# Side-chain replacements at a nanobody interface with a Fic-like domain protein

The target is the filamentation induced by cAMP protein Fic-like C-terminal domain-containing protein of Noviherbaspirillum saxi, possibly a single domain of it: MDVTVEVAALLQVIQGNIPIPAMQAAMGLRNAEHFRKAYLAPAMTAGYLEMTLPDTPRSTRQRYRLTPLCLQRQRDLKGKP

The starting binder is a nanobody (VHH): DVQLVESGGGLVQAGGSLGLSCAASGTIDNPDSAGWYRQAPGKQREMVATSVGIPVTLYADSAKGRFTISRDNAKNTVYLQMNSLKPEDTAVYYCNYRDYNGGYRLQEYWGQGTQVTVSS

The two are predicted to dock like this:
């Protein structure tokens, strides 16, 4: 996948529907603003990560998941010719 | 000033092993990632292995199962253990540190490179 190593690492640790604090903890990062700007936002902009509750973006129940595009590209990489 | 000091390159026979190290000095502290890239003659530079945050590691397919990256944050040093070396691993190996400095603006630092030559 054509992303920064920071985004690639984030995508590698995500399973299921996950809240921001759990993603951040899985990366071992303590600064929430840094995590959002350098990891989360670029992953979402690339189309690889999405909100589960897009209509209520500030919901305290908000979670994130890998997009169908990301899952397809991960399958393609694992099924190498 | 940030200085990257690489060591461990050299000439080795196919099937052999080499360990590379790269220490960062100066003002860089707790970079987001530290890793290794390589460039063979006539080819573009490619990622070999990168340690991102804690505990994530990324490997190129060509390195998986043979190379191991590790990182000592207290020494600000990244290591690459290369086993079962093949002639196609011959390249200049560069260490790379990536630091967003707590924000989103990337500062990248590169070592001068160390030659790894694997003879058949």

The site comprises the target's helical residues V5, E6, A8, A9, Q12, V13, A25–M27, E33, H34 and K37–Y39, and its loop residues T4, G28, L29 and N31. At the start, the binder's CDR2 covers the nonpolar target residues V5, A8, A9 and M27, while CDR1 and CDR3 make polar contacts around target E6 and H34.

Numbering is sequential along each chain rather than by an antibody scheme, and residues belong to the binder unless assigned to the target. Each design is made from, and compared with, the best so far, called the working design. All structures and effects are model predictions, without experimental testing.

## The polar face around target E6 and H34

D32W+P55L is predicted to impair binding severely. In CDR1, D32 hydrogen-bonds to target H34 and Y39, whereas tryptophan only rests against target L29 and H34. In CDR2, L55 adds a backbone hydrogen bond to target M27, but in CDR3, Y100 loses its hydrogen bond to target E6 and Y104 leaves target K37. The polar losses may outweigh the new packing, although neither replacement is isolated.

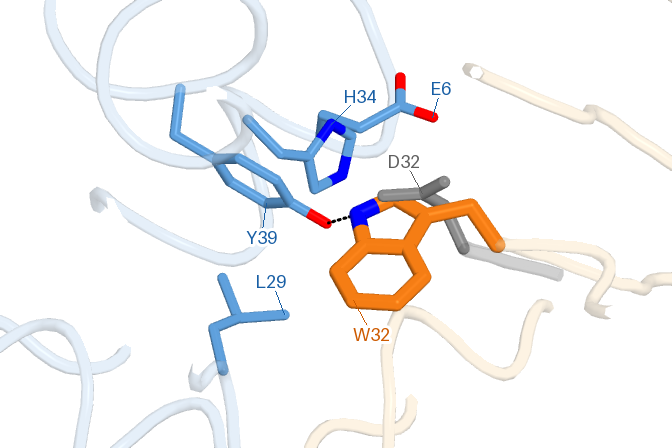
D32W near target E6, L29, H34 and Y39, with the old side chain gray, the new one orange and target residues blue. These views use one predicted model apiece and draw its polar contacts as dashes; the description keeps to bonds found in a majority of the models.

With R98K in CDR3, predicted affinity falls sharply. Lysine keeps the salt bridge to target E6 but lacks arginine's packing against target V5, and hydrogen bonds from D32 to target Y39 and from T57 to target Q12 disappear. Charge alone seems insufficient, perhaps because the longer arginine also helps seat the binder.

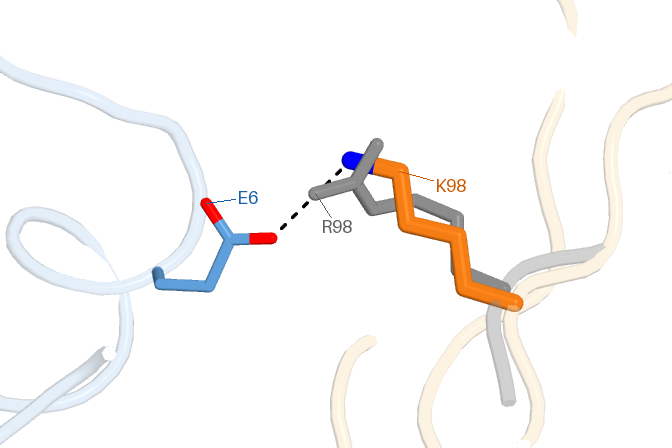
R98K beside target E6, with the old binder superimposed on the new pose.

The CDR3 design G103N+Y104W is much less likely to bind, by the model. Tryptophan extends the tyrosine's contact with target K37 to target E33 and H34, while position 103 gives up its backbone hydrogen bond to target H34. D32 also ends up near the like charge of target E6, a repulsion that may offset the broader packing.

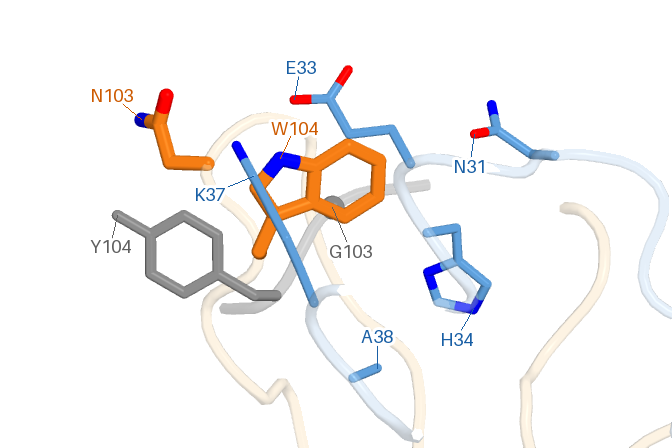
G103N+Y104W with target N31, E33, H34, K37 and A38.

Y104H alone is predicted to be harmful. Tyrosine lies against target K37, whereas histidine finds no lasting contact, possibly because its smaller, more polar ring is a poorer partner for the lysine's hydrocarbon stem.

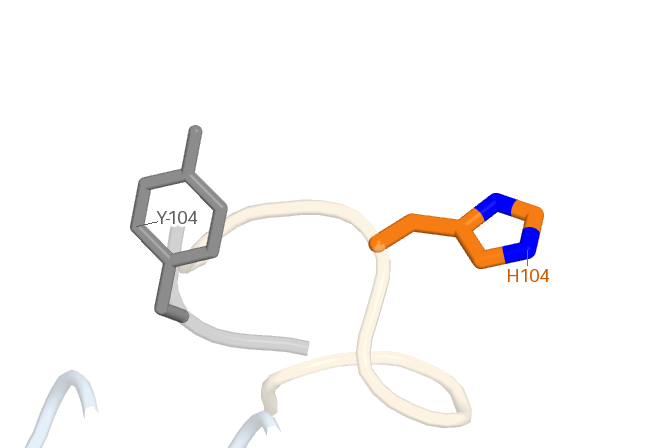
Y104H, with the old binder overlaid on the new pose and no target residue near enough to draw.

## CDR2 and the surface around target M27

S33E+V52L is predicted to be very harmful. Originally, S33 in CDR1 hydrogen-bonds to target E6, and V52 in CDR2 sits against target V5, E6 and A9. The model cannot place the variant reliably, so repulsion between glutamates and crowding by leucine remain conjectures.

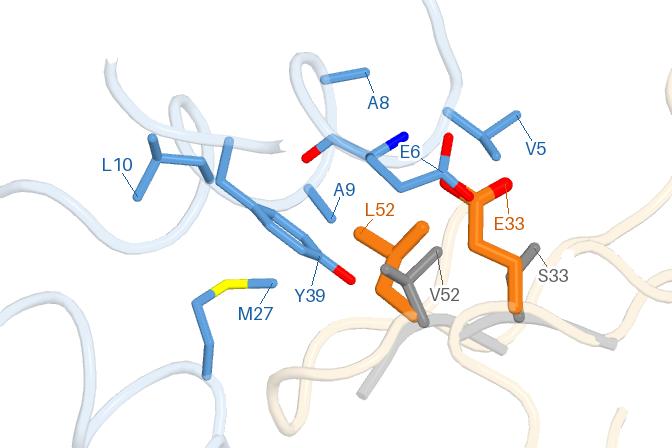
S33E+V52L laid onto the earlier pose, among target residues including V5, E6, A9 and Y39.

Predicted affinity rises with P55K, which becomes the working design. Proline only grazes target A26. Lysine hydrogen-bonds to the backbone of target A25, lies along target A26–G28 and forms a backbone-to-backbone hydrogen bond with target M27. Replacing proline frees a backbone NH, and the lysine amine plausibly suits the exposed carbonyls at the end of a helix.

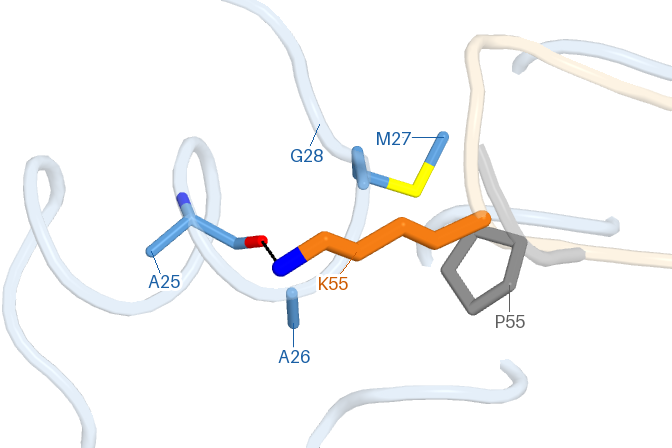
P55K beside target A25, A26, M27 and G28.

V52F+G53M makes binding far less likely, by the model. V52 fits against target V5, E6 and A9, and its neighbor G53 skims target M27, L29 and Y39. With both enlarged, no dependable pose emerges, suggesting that the pair exceeds the available space.

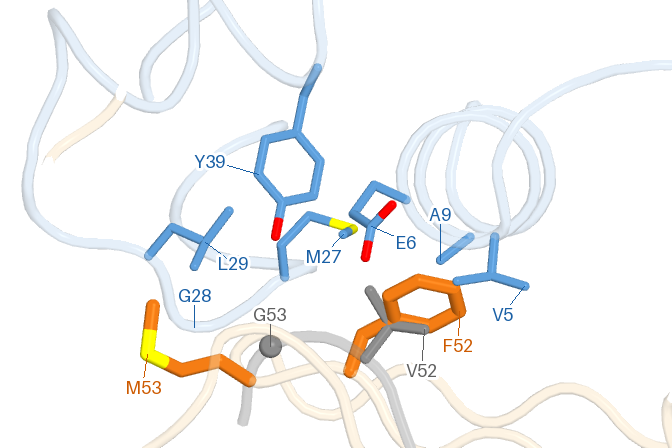
V52F+G53M laid onto the earlier pose, with target V5, E6, A9, M27–L29 and Y39.

S33I+G53T is predicted to improve binding, and both replacements join P55K in the working design. Isoleucine trades serine's hydrogen bond to target E6 for packing against target V5 and E6. Threonine turns glycine's marginal contact into packing against target M27 and L29, with a hydrogen bond to the target M27 backbone. V52 exchanges target E6 for target Y39, and D32 loses its hydrogen bonds to target H34 and Y39. Better filling by compact, branched side chains probably compensates, though their separate shares are unknown.

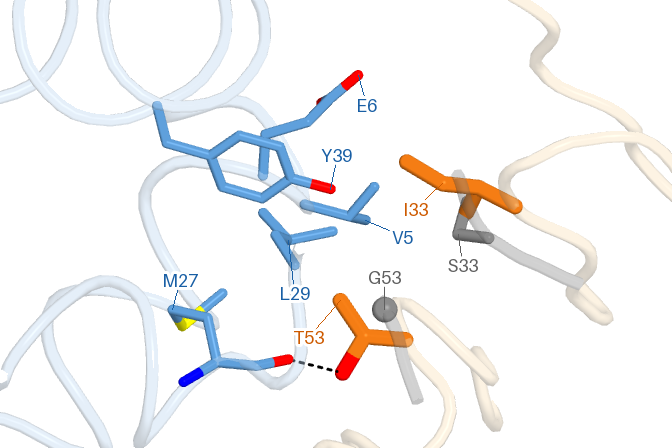
S33I+G53T with target V5, E6, M27, L29 and Y39.

Predicted affinity drops steeply with T53D+L58F in CDR2. In the working design, T53 meets target M27 and L29, and L58 covers target V5, A8 and A9. The variant's placement is uncertain, but a carboxylate among nonpolar residues and a rigid ring against the helix are both plausible liabilities.

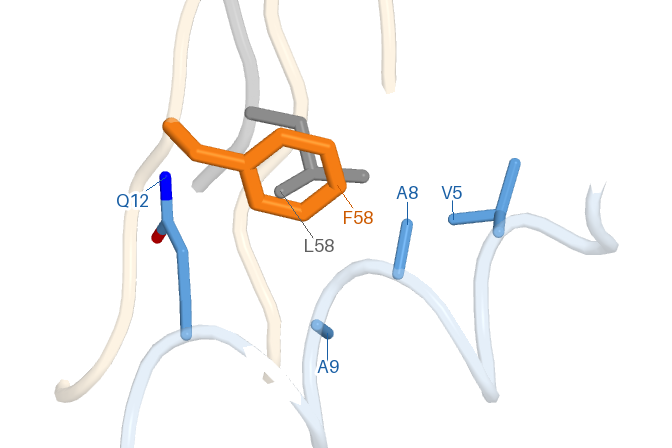
L58F with target V5, A8, A9 and Q12.

## CDR3 and the adjoining loops

I33H+Y100N is predicted to weaken binding greatly. Histidine retains little of isoleucine's contact with target V5 and E6. In CDR3, Y100 hydrogen-bonds to target E6 and lies against target H34 and A38, while the shorter asparagine bonds to and contacts only target H34. T50 also leaves target V5, so a looser hold on that helix is a likely cause.

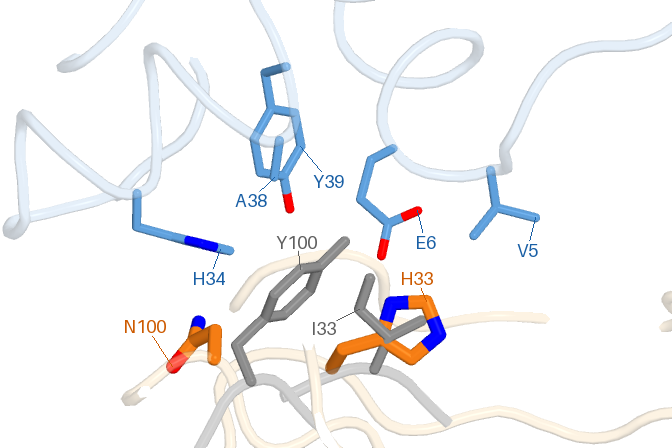
I33H+Y100N with target V5, E6, H34, A38 and Y39.

R105N in CDR3 is predicted to be harmless but brings no clear gain, and it is not retained. Neither side chain engages the target steadily. G103 loses its backbone hydrogen bond to target H34, which suggests that this bond is dispensable.

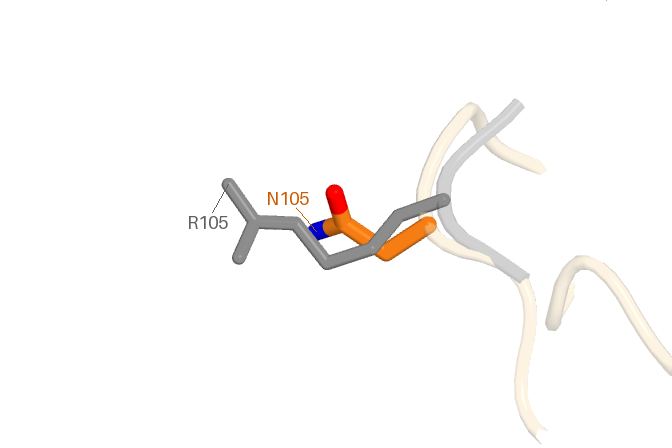
R105N, with no target residue close enough to draw.

The CDR2 design T53F+V56L is far less likely to bind, by the model. It replaces the threonine fitted against target M27 and L29 and the valine nestled among target A9, V13 and M27. No trustworthy pose results, and excess bulk is a possible reason.

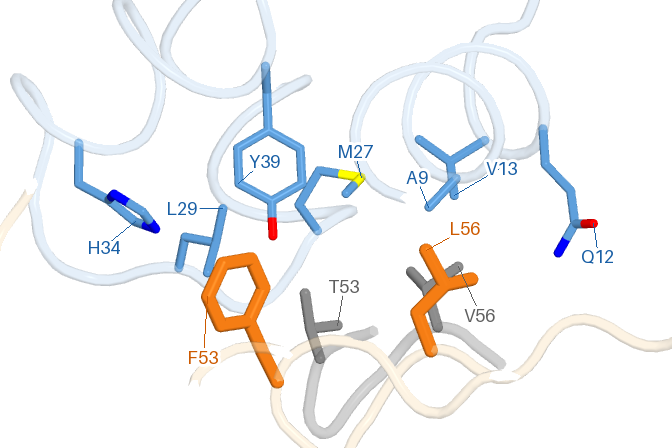
T53F+V56L laid onto the earlier pose, among target residues including A9, V13, M27 and L29.

N101D+G103N in CDR3 is predicted to be helpful, and the working design takes both replacements. Position 101 has no stable target contact before or after. Position 103 loses its backbone hydrogen bond to target H34, while Y104 gains packing against that histidine. These contacts do not clearly explain the gain. The earlier predicted loss with G103N+Y104W may therefore reflect the tryptophan or the different background.

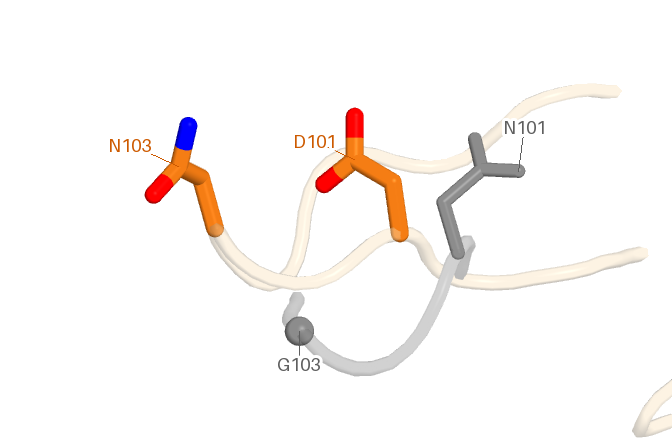
N101D+G103N, with the old binder overlaid on the new pose and no target residue within drawing range.

With V52M+Y104K, predicted affinity falls a long way. V52 now contacts target V5, A9 and Y39, and Y104 spans target E33, H34 and K37. The variant has no reliable placement. Methionine may be too long, in keeping with the other enlargements at 52, and lysine would put a positive charge in place of a ring near target K37.

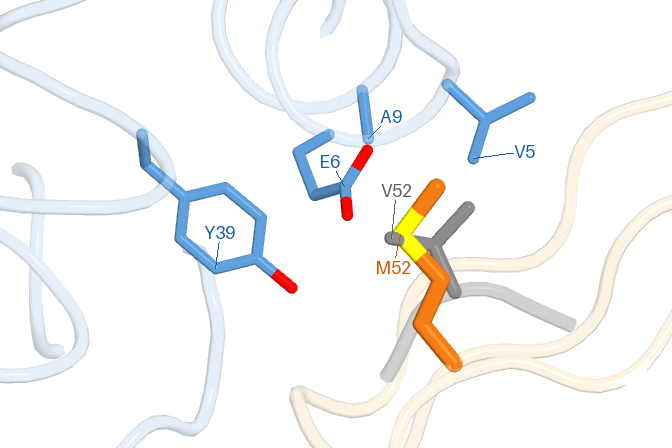
V52M laid onto the earlier pose, with target V5, E6, A9 and Y39.

## The CDR2 flanks and the helix bearing target V5

K55L+L58Y is predicted to be strongly harmful. Leucine cannot reproduce the lysine's side-chain hydrogen bond to the target A25 backbone, and tyrosine brings a larger, more polar group to the patch of target V5, A8 and A9. Either could matter, but the model settles on no convincing complex.

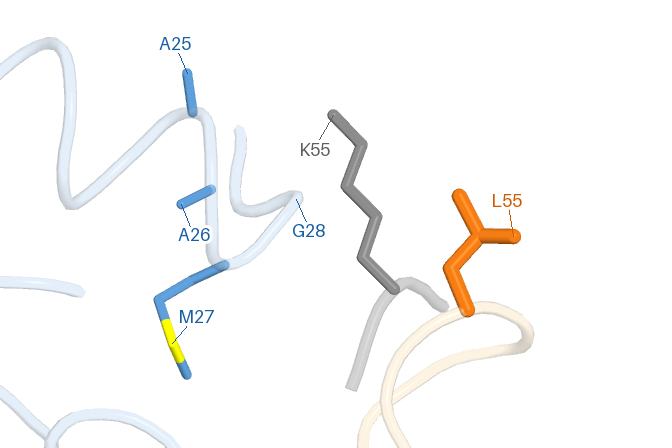
K55L laid onto the earlier pose, beside target A25–G28.

Binding is much less likely with D32R+T50S, by the model. At this stage D32 only brushes target H34, and T50 in CDR2 leans on target V5. Arginine adds length and reverses the charge, while serine removes a methyl group. With the new pose uncertain, the contacts leave the size of the loss unexplained.

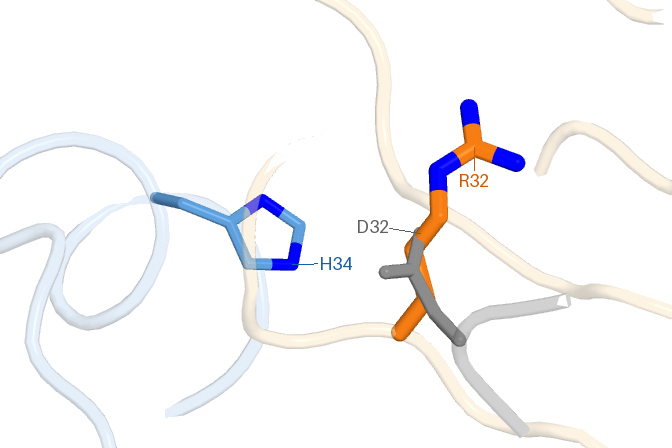
D32R beside target H34.

T50F+V56Y is predicted to impair binding markedly. F50 keeps contact with target V5, which binder Y37, M47 and R98 now also touch, but I33 and L58 lose it. Y56 retains target A9 and V13, yet both it and K55 lose their packing against target M27. The rings appear to shift the fit at a cost that the added contacts do not repay.

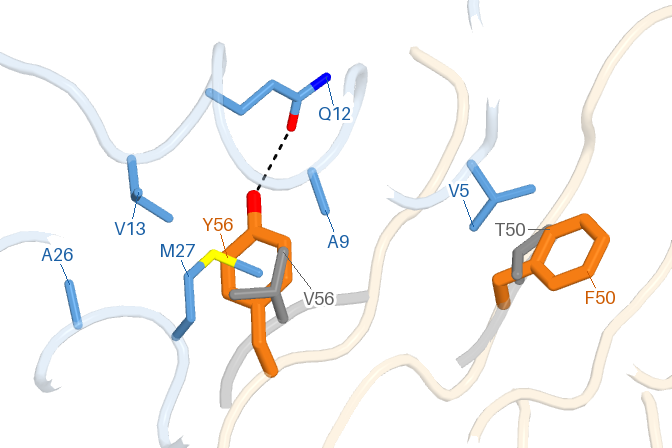
T50F+V56Y with target V5, A9, Q12, V13, A26 and M27.

L58V+Y100S causes a large fall in predicted affinity. Valine still covers target A8 and A9 but no longer reaches target V5. Serine touches target H34 but gives up the tyrosine's hydrogen bond to target E6 and its packing against target E6 and A38. I33 also loses packing with target V5, T53 with target M27, and Y104 with target H34. The shorter pair probably leaves the interface underfilled.

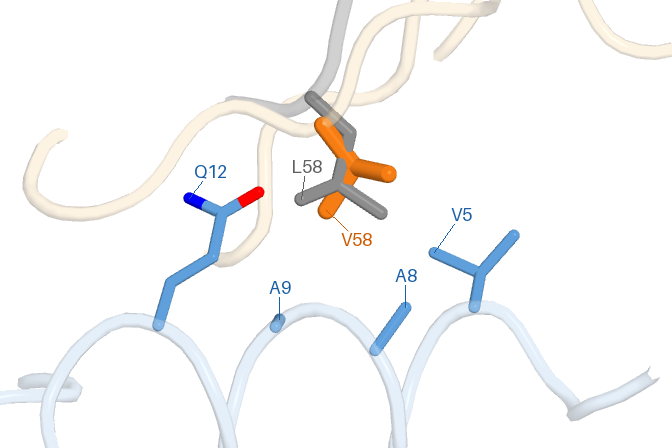
L58V with target V5, A8, A9 and Q12.

## The interface as a whole

The best design overall is S33I+G53T+P55K+N101D+G103N. It is predicted to bind far better than the starting nanobody, and its interface is modelled with confidence.

Its sequence is: DVQLVESGGGLVQAGGSLGLSCAASGTIDNPDIAGWYRQAPGKQREMVATSVTIKVTLYADSAKGRFTISRDNAKNTVYLQMNSLKPEDTAVYYCNYRDYDGNYRLQEYWGQGTQVTVSS

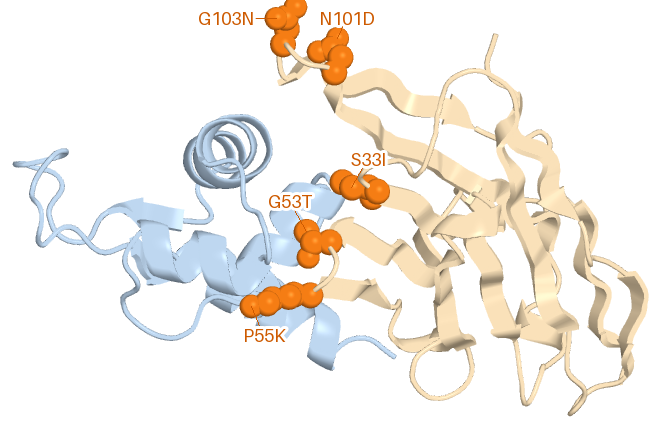
The final complex, with the target pale blue, the binder pale orange and side chains that differ from the start as orange spheres.

The predictions favor compact, largely nonpolar side chains over target V5, A8, A9 and V13, supplied by I33, T50, V52, V56 and L58. Around target A25–L29, they favor residues that both pack and hydrogen-bond to the backbone: a small, neutral threonine at 53 and a long lysine at 55. On the polar face, they favor arginine at 98 and tyrosine at 100 for target E6, and tyrosine at 104 across target E33, H34 and K37. Position 105 tolerates asparagine, and the original hydrogen bonds from positions 32 and 103 can be given up.

The predictions disfavor lysine at 98 and histidine at 104. On the less direct evidence of paired replacements, they also argue against enlarging 52 or 56, placing bulk or negative charge at 53, changing the size of 50 or 58, shortening 100, and introducing large residues at 32 or glutamate or histidine at 33.